# Side-chain replacements in a minibinder against a Flavobacteriaceae DUF1508 protein

The surface covered by the binder comprised several β-strands, a basic loop and part of the C-terminal tail of the target, a DUF1508 domain-containing protein from Flavobacteriaceae. All structures and effects on binding were computed rather than measured.

Target sequence: MGTLVISKKENNQYKYTYNNRKGNVIFTSNSYLSKAHCLSEINVIKRNFSIIKFIHYRTPAGKLFFKVNVNDHILGVSRKFTTPLLMEKGVNDLKNNFVNSEVLDFTEDVFSNFPEDVFSTNNI

Starting 86-residue binder: DEPEDDDAEVEALVEELAAISPPHREVARENAGRSLMSILYASLGVLSASKRRKHNRQYMRTAERGSNFDAFKVMVEGLKADAAAD

The two are predicted to dock like this:
Amino acid sequence: MGTLVISKKENNQYKYTYNNRKGNVIFTSNSYLSKAHCLSEINVIKRNFSIIKFIHYRTPAGKLFFKVNVNDHILGVSRKFTTPLLMEKGVNDLKNNFVNSEVLDFTEDVFSNFPEDVFSTNNI
Amino acid sequence: DEPEDDDAEVEALVEELAAISPPHREVARENAGRSLMSILYASLGVLSASKRRKHNRQYMRTAERGSNFDAFKVMVEGLKADAAAD
Repeated sequence: MGTLVISKKENNQYKYTYNNRKGNVIFTSNSYLSKAHCLSEINVIKRNFSIIKFIHYRTPAGKLFFKVNVNDHILGVSRKFTTPLLMEKGVNDLKNNFVNSEVLDFTEDVFSNFPEDVFSTNNI
Repeated sequence: DEPEDDDAEVEALVEELAAISPPHREVARENAGRSLMSILYASLGVLSASKRRKHNRQYMRTAERGSNFDAFKVMVEGLKADAAAD
């Protein structure tokens, strides 16, 4: 069983990750301008899961990764794997668990609804 | 077969969480067998708003530099420190 975690990037865009049970990131989505779009894209993959494709790549350094494709759109990229066996485990984990994964909101927007505490990280 | 090592590490950290306070004991019990991220999310949910912001912010910074598991370990230690200071 895994989780889909929505987070806010430093550039104020949003992404989600697919994480295995131990919390290892297997797949990272594209960036989106809003949380609502990010959630919508999760649902696109869930609704179209039977037709998703995993496109395999190799880095110049020899590491392996995959991209997730639905209807000719690349929706994100996996972590880098050192062996084909490890990459296959990541693909299978995603195949077995993505649709039933919980969606968790780790964005600061949950906390920015109460703008009472403005401290050092956002102040020069 | 080595998948059980990952499960044992998650369960050990959940036991540490449960020892912090009665609300975190309840989180650990209600979320037994769930994924690390689900347990982490539930543990943030029992904090005051200011403590939740503190720990979520620290978690996000740590997770970007390392793994989610290591970031959760750091958060559990921060929760222990908060409880000990109270």

Each design was built from, and compared with, the best design up to that point, termed the reference. Replacements always refer to the binder.

## Arg34Ile and Arg61Phe

The design combining Arg34Ile and Arg61Phe ranked far lower than the starting binder. Loop residue Arg34 had formed a salt bridge with target Glu102 and a backbone hydrogen bond to target Arg21, whereas Arg61 in helix 4 had no stable partner. The variant could not be placed reliably on the target, and the effects of the two replacements could not be separated.

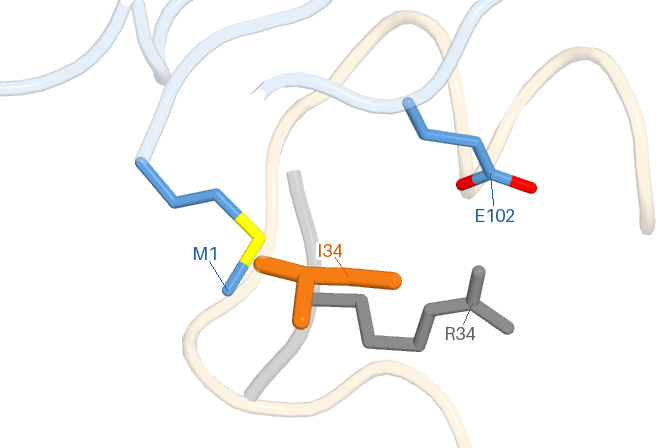
Arg34Ile near target Met1 and Glu102, with the old side chain gray, the new one orange and target residues blue. The close-ups each come from a single predicted structure, whose polar contacts are dashed; only those that persist from model to model count as bonds in the text.

## Met37Gln

Met37Gln was predicted to be damaging. From helix 3, methionine had rested against target Thr3, Val5, Asn19, Gly23 and Phe106. Glutamine kept only the first two, and the binder shifted, suggesting that a polar amide suited this partly hydrophobic patch poorly.

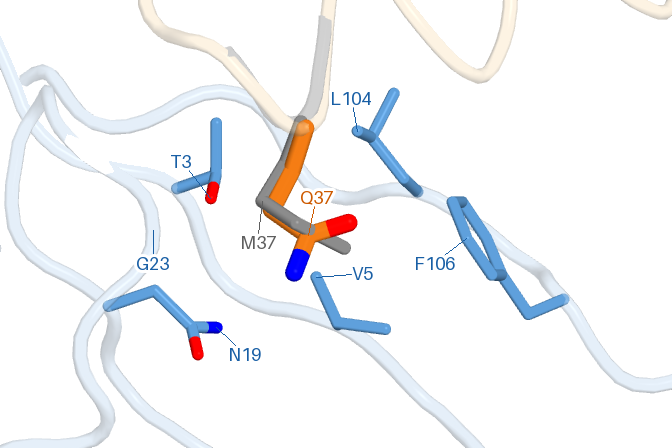
Met37Gln among target Thr3, Val5, Asn19 and Phe106.

## Asp7Lys

With Asp7Lys, the modelled interaction became weaker. Asp7 in helix 1 had paired with target Arg21, whereas lysine found no lasting partner. The binder moved, and its Glu11 and Arg34 also lost their bonds to that arginine. The basic loop probably repelled the added positive charge.

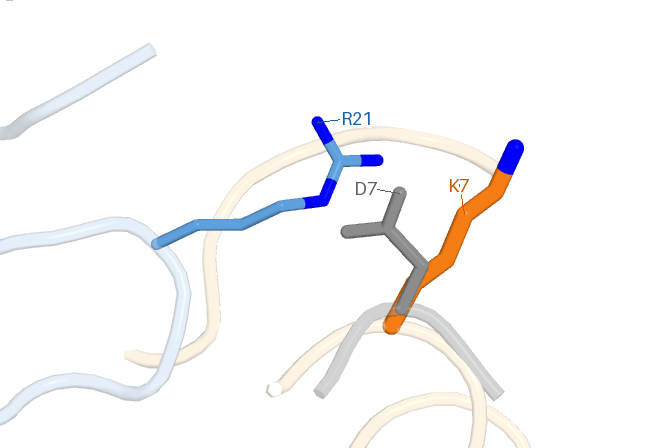
Asp7Lys beside target Arg21.

## Leu36Tyr

Leu36Tyr was predicted to be severely damaging. Leu36 in helix 3 had lain against target Lys22 and shared a main-chain hydrogen bond with target Arg21. No dependable binding geometry emerged with tyrosine, whose ring may have been too bulky for so close an approach.

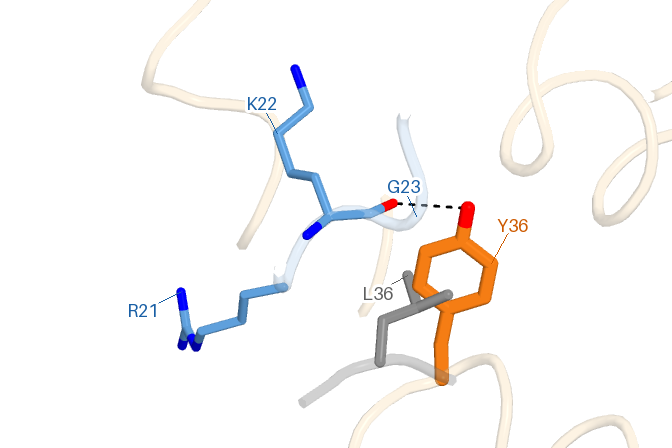
Leu36Tyr with target Arg21, Lys22 and Gly23.

## Tyr41His

Tyr41His was predicted to be advantageous, and this design became the reference. Tyrosine in helix 3 had contacted only target Phe106; histidine also reached target Leu104 and hydrogen-bonded to the backbone of Asp105. The smaller polar ring apparently fitted this strand better. As the binder repositioned, its Leu44 and Asn56 gained contacts with target Phe106, while its Glu9 and Val10 released target Lys22.

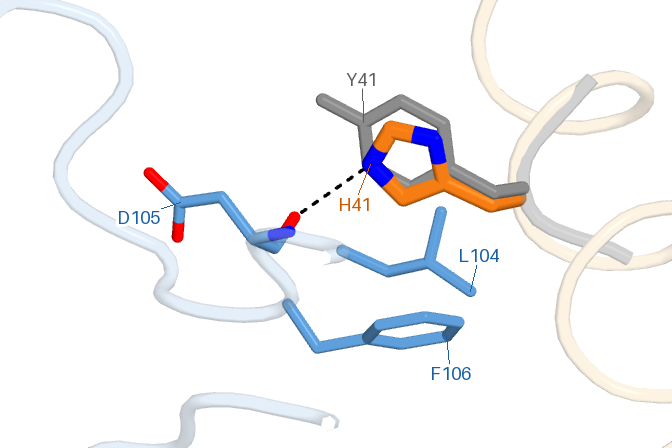
Tyr41His alongside target Leu104, Asp105 and Phe106.

## Arg34Tyr

The modelled interface deteriorated with Arg34Tyr. The salt bridge from the binder loop to target Glu102 gave way to a glancing contact with target Arg21, probably a poor substitute for a charge pair.

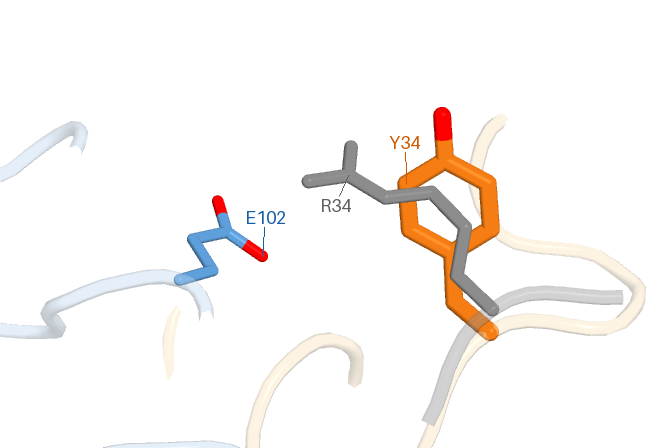
Arg34Tyr near target Glu102.

## Arg34Tyr and Arg57Tyr

Pairing Arg34Tyr with Arg57Tyr gave a design that ranked lower than the reference. The bridge to target Glu102 was again lost, and neither residue at position 57 in helix 4 engaged the target consistently. Arg34Tyr, already unfavorable alone, was the likelier cause.

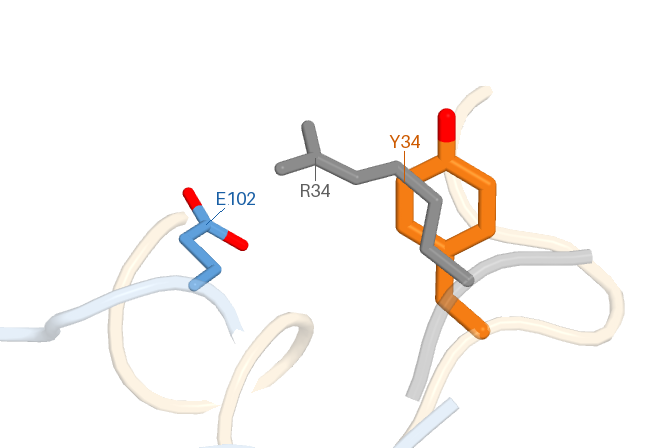
Arg34Tyr in the double replacement, with target Glu102.

## Met37Glu

Met37Glu made the modelled interaction much weaker. Glutamate still touched target Thr3, Val5 and Asn19 but no longer Phe106. The binder shifted, detaching its Leu36 side chain from target Lys22 and Gly23 and its Leu40 from target Phe106; new contacts from binder Glu2 and Asp7 did not compensate. As with glutamine, polarity seemed unwelcome here, and partly burying a charge probably added to the cost.

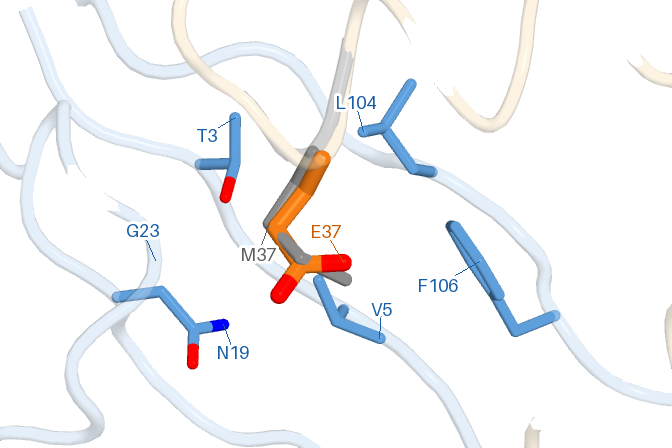
Met37Glu surrounded by target Thr3, Val5, Asn19 and Phe106.

## His41Trp

The His41Trp design ranked far lower. Tryptophan retained target Phe106 but lost Leu104 and the hydrogen bond to the Asp105 backbone. In the altered pose, binder Leu44 left target Phe106, although binder Asp1 and Glu9 picked up contacts elsewhere. Like tyrosine, the indole may have been too large to reproduce histidine's fit.

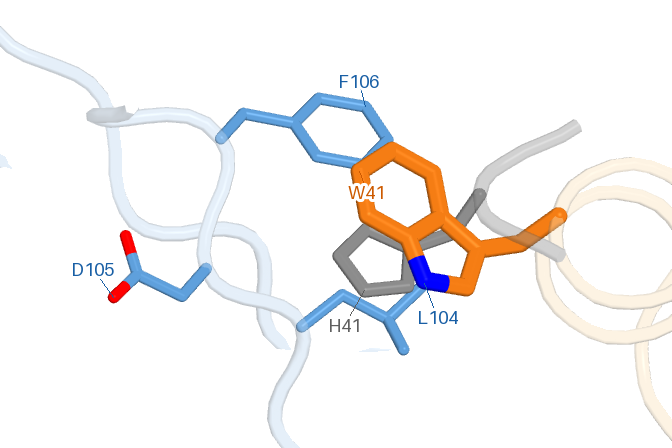
His41Trp next to target Leu104, Asp105 and Phe106.

## Leu40Val

With Leu40Val, the modelled interface improved greatly, and the replacement joined His41 in the reference. Both side chains contacted target Phe106 from helix 3, and binder Asp7 gained a salt bridge with target Lys22. The shorter valine may have accommodated the ring better, but the contacts did not explain so large a gain.

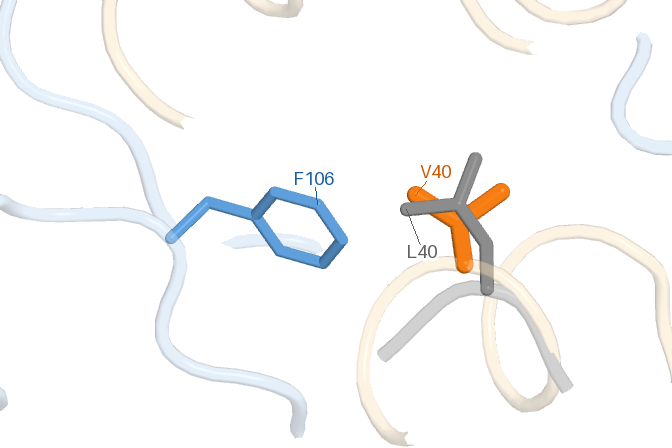
Leu40Val against target Phe106.

## Asp5Pro and Ser38Thr

Asp5Pro together with Ser38Thr ranked higher, and both were carried forward. In the N-terminal loop, Asp5 had lacked a stable contact, whereas the proline backbone hydrogen-bonded to target Lys22. Threonine in helix 3 preserved serine's hydrogen bond to target Glu102. Binder Glu4, Ser35 and Asn68 gained contacts with target Asn20, Met1 and Gly23, respectively. Proline may have stiffened the loop, but neither replacement was tested alone.

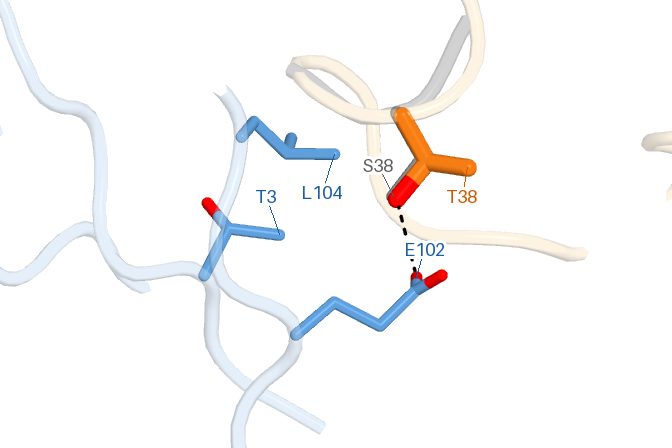
Ser38Thr with target Thr3, Glu102 and Leu104.

## Pro3Ile and Glu4Gln

Pro3Ile and Glu4Gln were predicted to be tolerated together, leaving the reference in place. Isoleucine lost proline's marginal contact with target Asn24. Next along the loop, glutamine still bonded to target Asn20 and touched Asn24, but gave up the Asn24 hydrogen bond and the Lys22 contact. The charge at binder position 4 thus appeared dispensable.

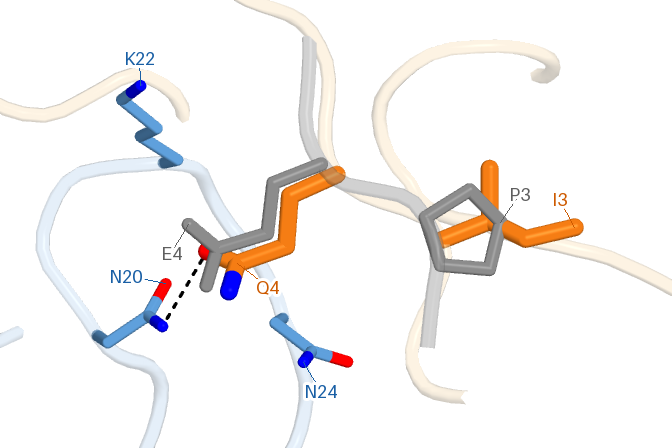
Pro3Ile and Glu4Gln near target Asn20, Lys22 and Asn24.

## Glu2Asp

Glu2Asp left the ranking essentially unchanged and was not retained. The shorter acid kept the loop's salt bridge with target Arg79 but lost glutamate's packing against target Asn24 and Arg79, which seemingly contributed little.

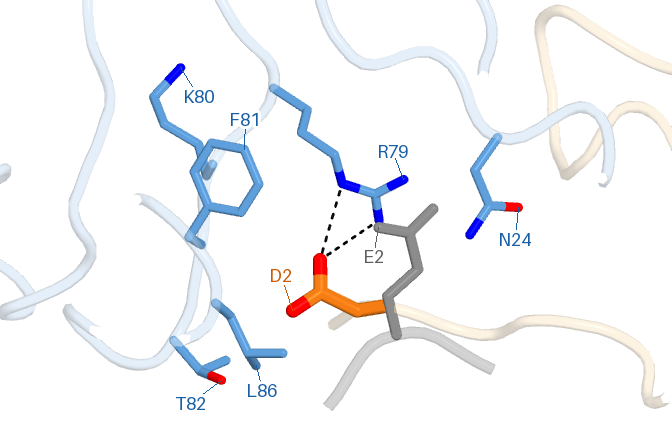
Glu2Asp with target Asn24, Arg79, Phe81 and Thr82.

## Ser35Glu

The Ser35Glu design ranked level with the reference and was set aside. This loop position traded a hydrogen bond to the backbone of target Met1 for packing against Met1 and Thr3, while still touching target Arg21. Gain and loss may have cancelled.

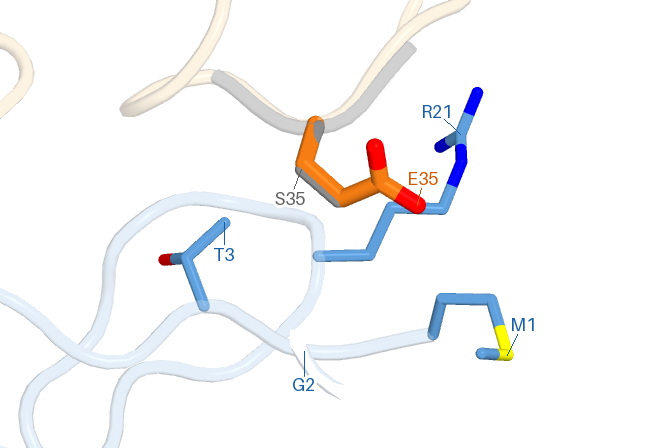
Ser35Glu beside target Met1, Thr3 and Arg21.

## Val40Glu

Val40Glu weakened the modelled interaction. Glutamate still reached target Phe106, so the likely problem was chemical: a carboxylate is a poorer neighbor for a phenyl ring than a compact hydrophobic group.

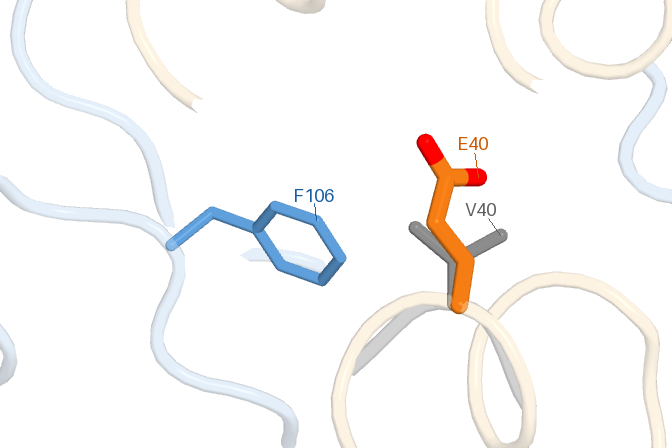
Val40Glu next to target Phe106.

## Asn56His

Asn56His was predicted to be tolerated but was not adopted. Histidine in helix 4 kept the hydrogen bond to the backbone of target Phe106 and added packing against Phe106, Glu108 and Phe111. Binder Asp1 meanwhile exchanged target Thr82 and Leu86 for Lys63. Broader contact with the target's tail brought no net predicted benefit.

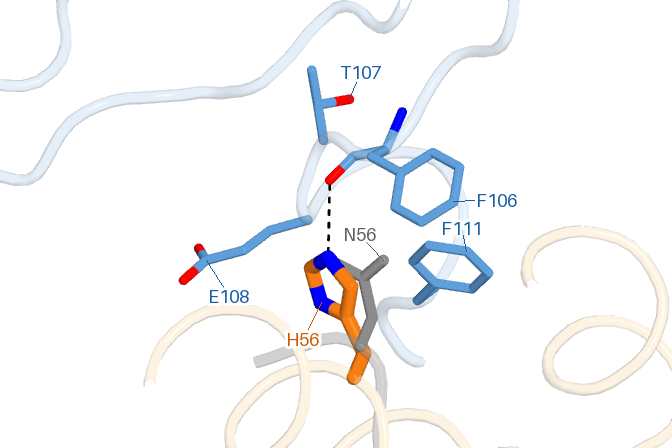
Asn56His among target Phe106, Glu108 and Phe111.

## Glu2Lys

With Glu2Lys, the modelled interaction was about as strong as before, and the reference stood. Lysine abandoned both target Asn24 and the salt bridge with target Arg79. Because keeping the bridge with aspartate had given a similar result, this charge pair was probably unimportant.

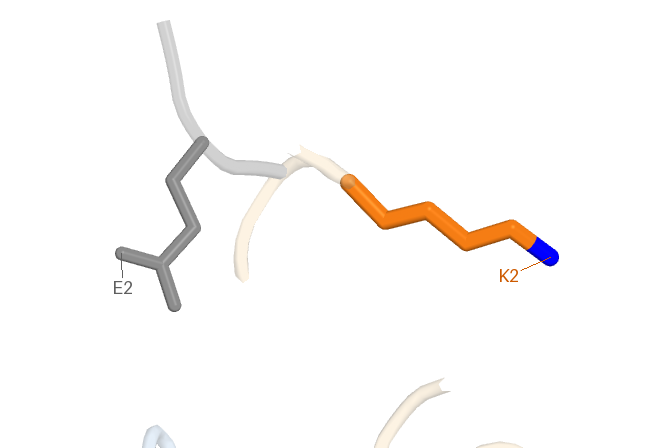
Glu2Lys, with the old binder overlaid on the new pose and no target residue near enough to draw.

## Arg57Met

Arg57Met was predicted to be neutral and was not kept. In this reference, Arg57 in helix 4 formed a salt bridge with target Glu108, whereas methionine made no persistent contact. Salt bridges exposed to water often contribute little, which may have applied here.

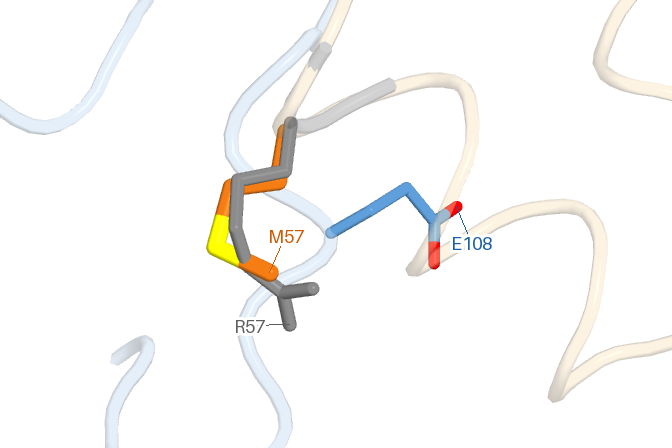
Arg57Met near target Glu108.

## Gly33Ser and Met60Phe

The design carrying Gly33Ser and Met60Phe ranked about equal to the reference and did not displace it. Serine lost the loop's backbone hydrogen bond to target Arg21. Phenylalanine in helix 4 kept methionine's contact with target Phe106 and extended to target Val5 and Ser7, while binder Tyr59 withdrew from Phe106. The two effects may have been small or opposed.

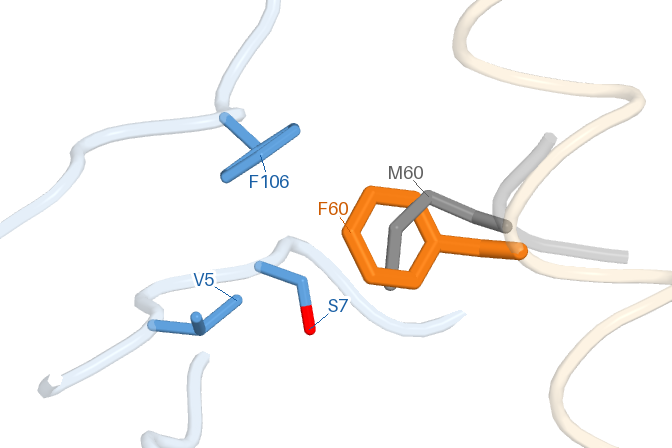
Met60Phe with target Val5, Ser7 and Phe106.

## Final design and preferences of the target

The best design carried Asp5Pro, Ser38Thr, Leu40Val and Tyr41His. It ranked far higher than the starting binder, and its interface was predicted with confidence.

Final sequence: DEPEPDDAEVEALVEELAAISPPHREVARENAGRSLMTIVHASLGVLSASKRRKHNRQYMRTAERGSNFDAFKVMVEGLKADAAAD

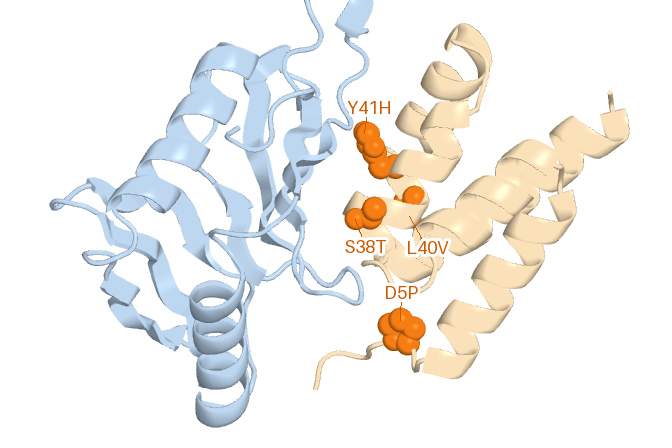
The final complex, with the target pale blue, the binder pale orange and side chains that differ from the start as orange spheres.

The predictions favored an interface carried by binder helix 3, running from the target's basic loop across its strands to Phe106. They preferred leucine at position 36, flexible nonpolar methionine at 37, compact hydrophobic valine at 40 and, at 41, a histidine able to bond to the backbone of target Asp105. Around this core, they favored aspartate over lysine at 7, facing target Arg21 and Lys22, and binder Pro5 and Thr38 as a pair. Arginine was preferred at 34, although its bridge to target Glu102 was absent from the final model. Binder positions 2, 35, 56 and 57 were permissive toward the replacements tried.

The predictions argued against polar or acidic side chains at 37, an acid at 40, large aromatic rings at 34, 36 or 41, and a positive charge at 7.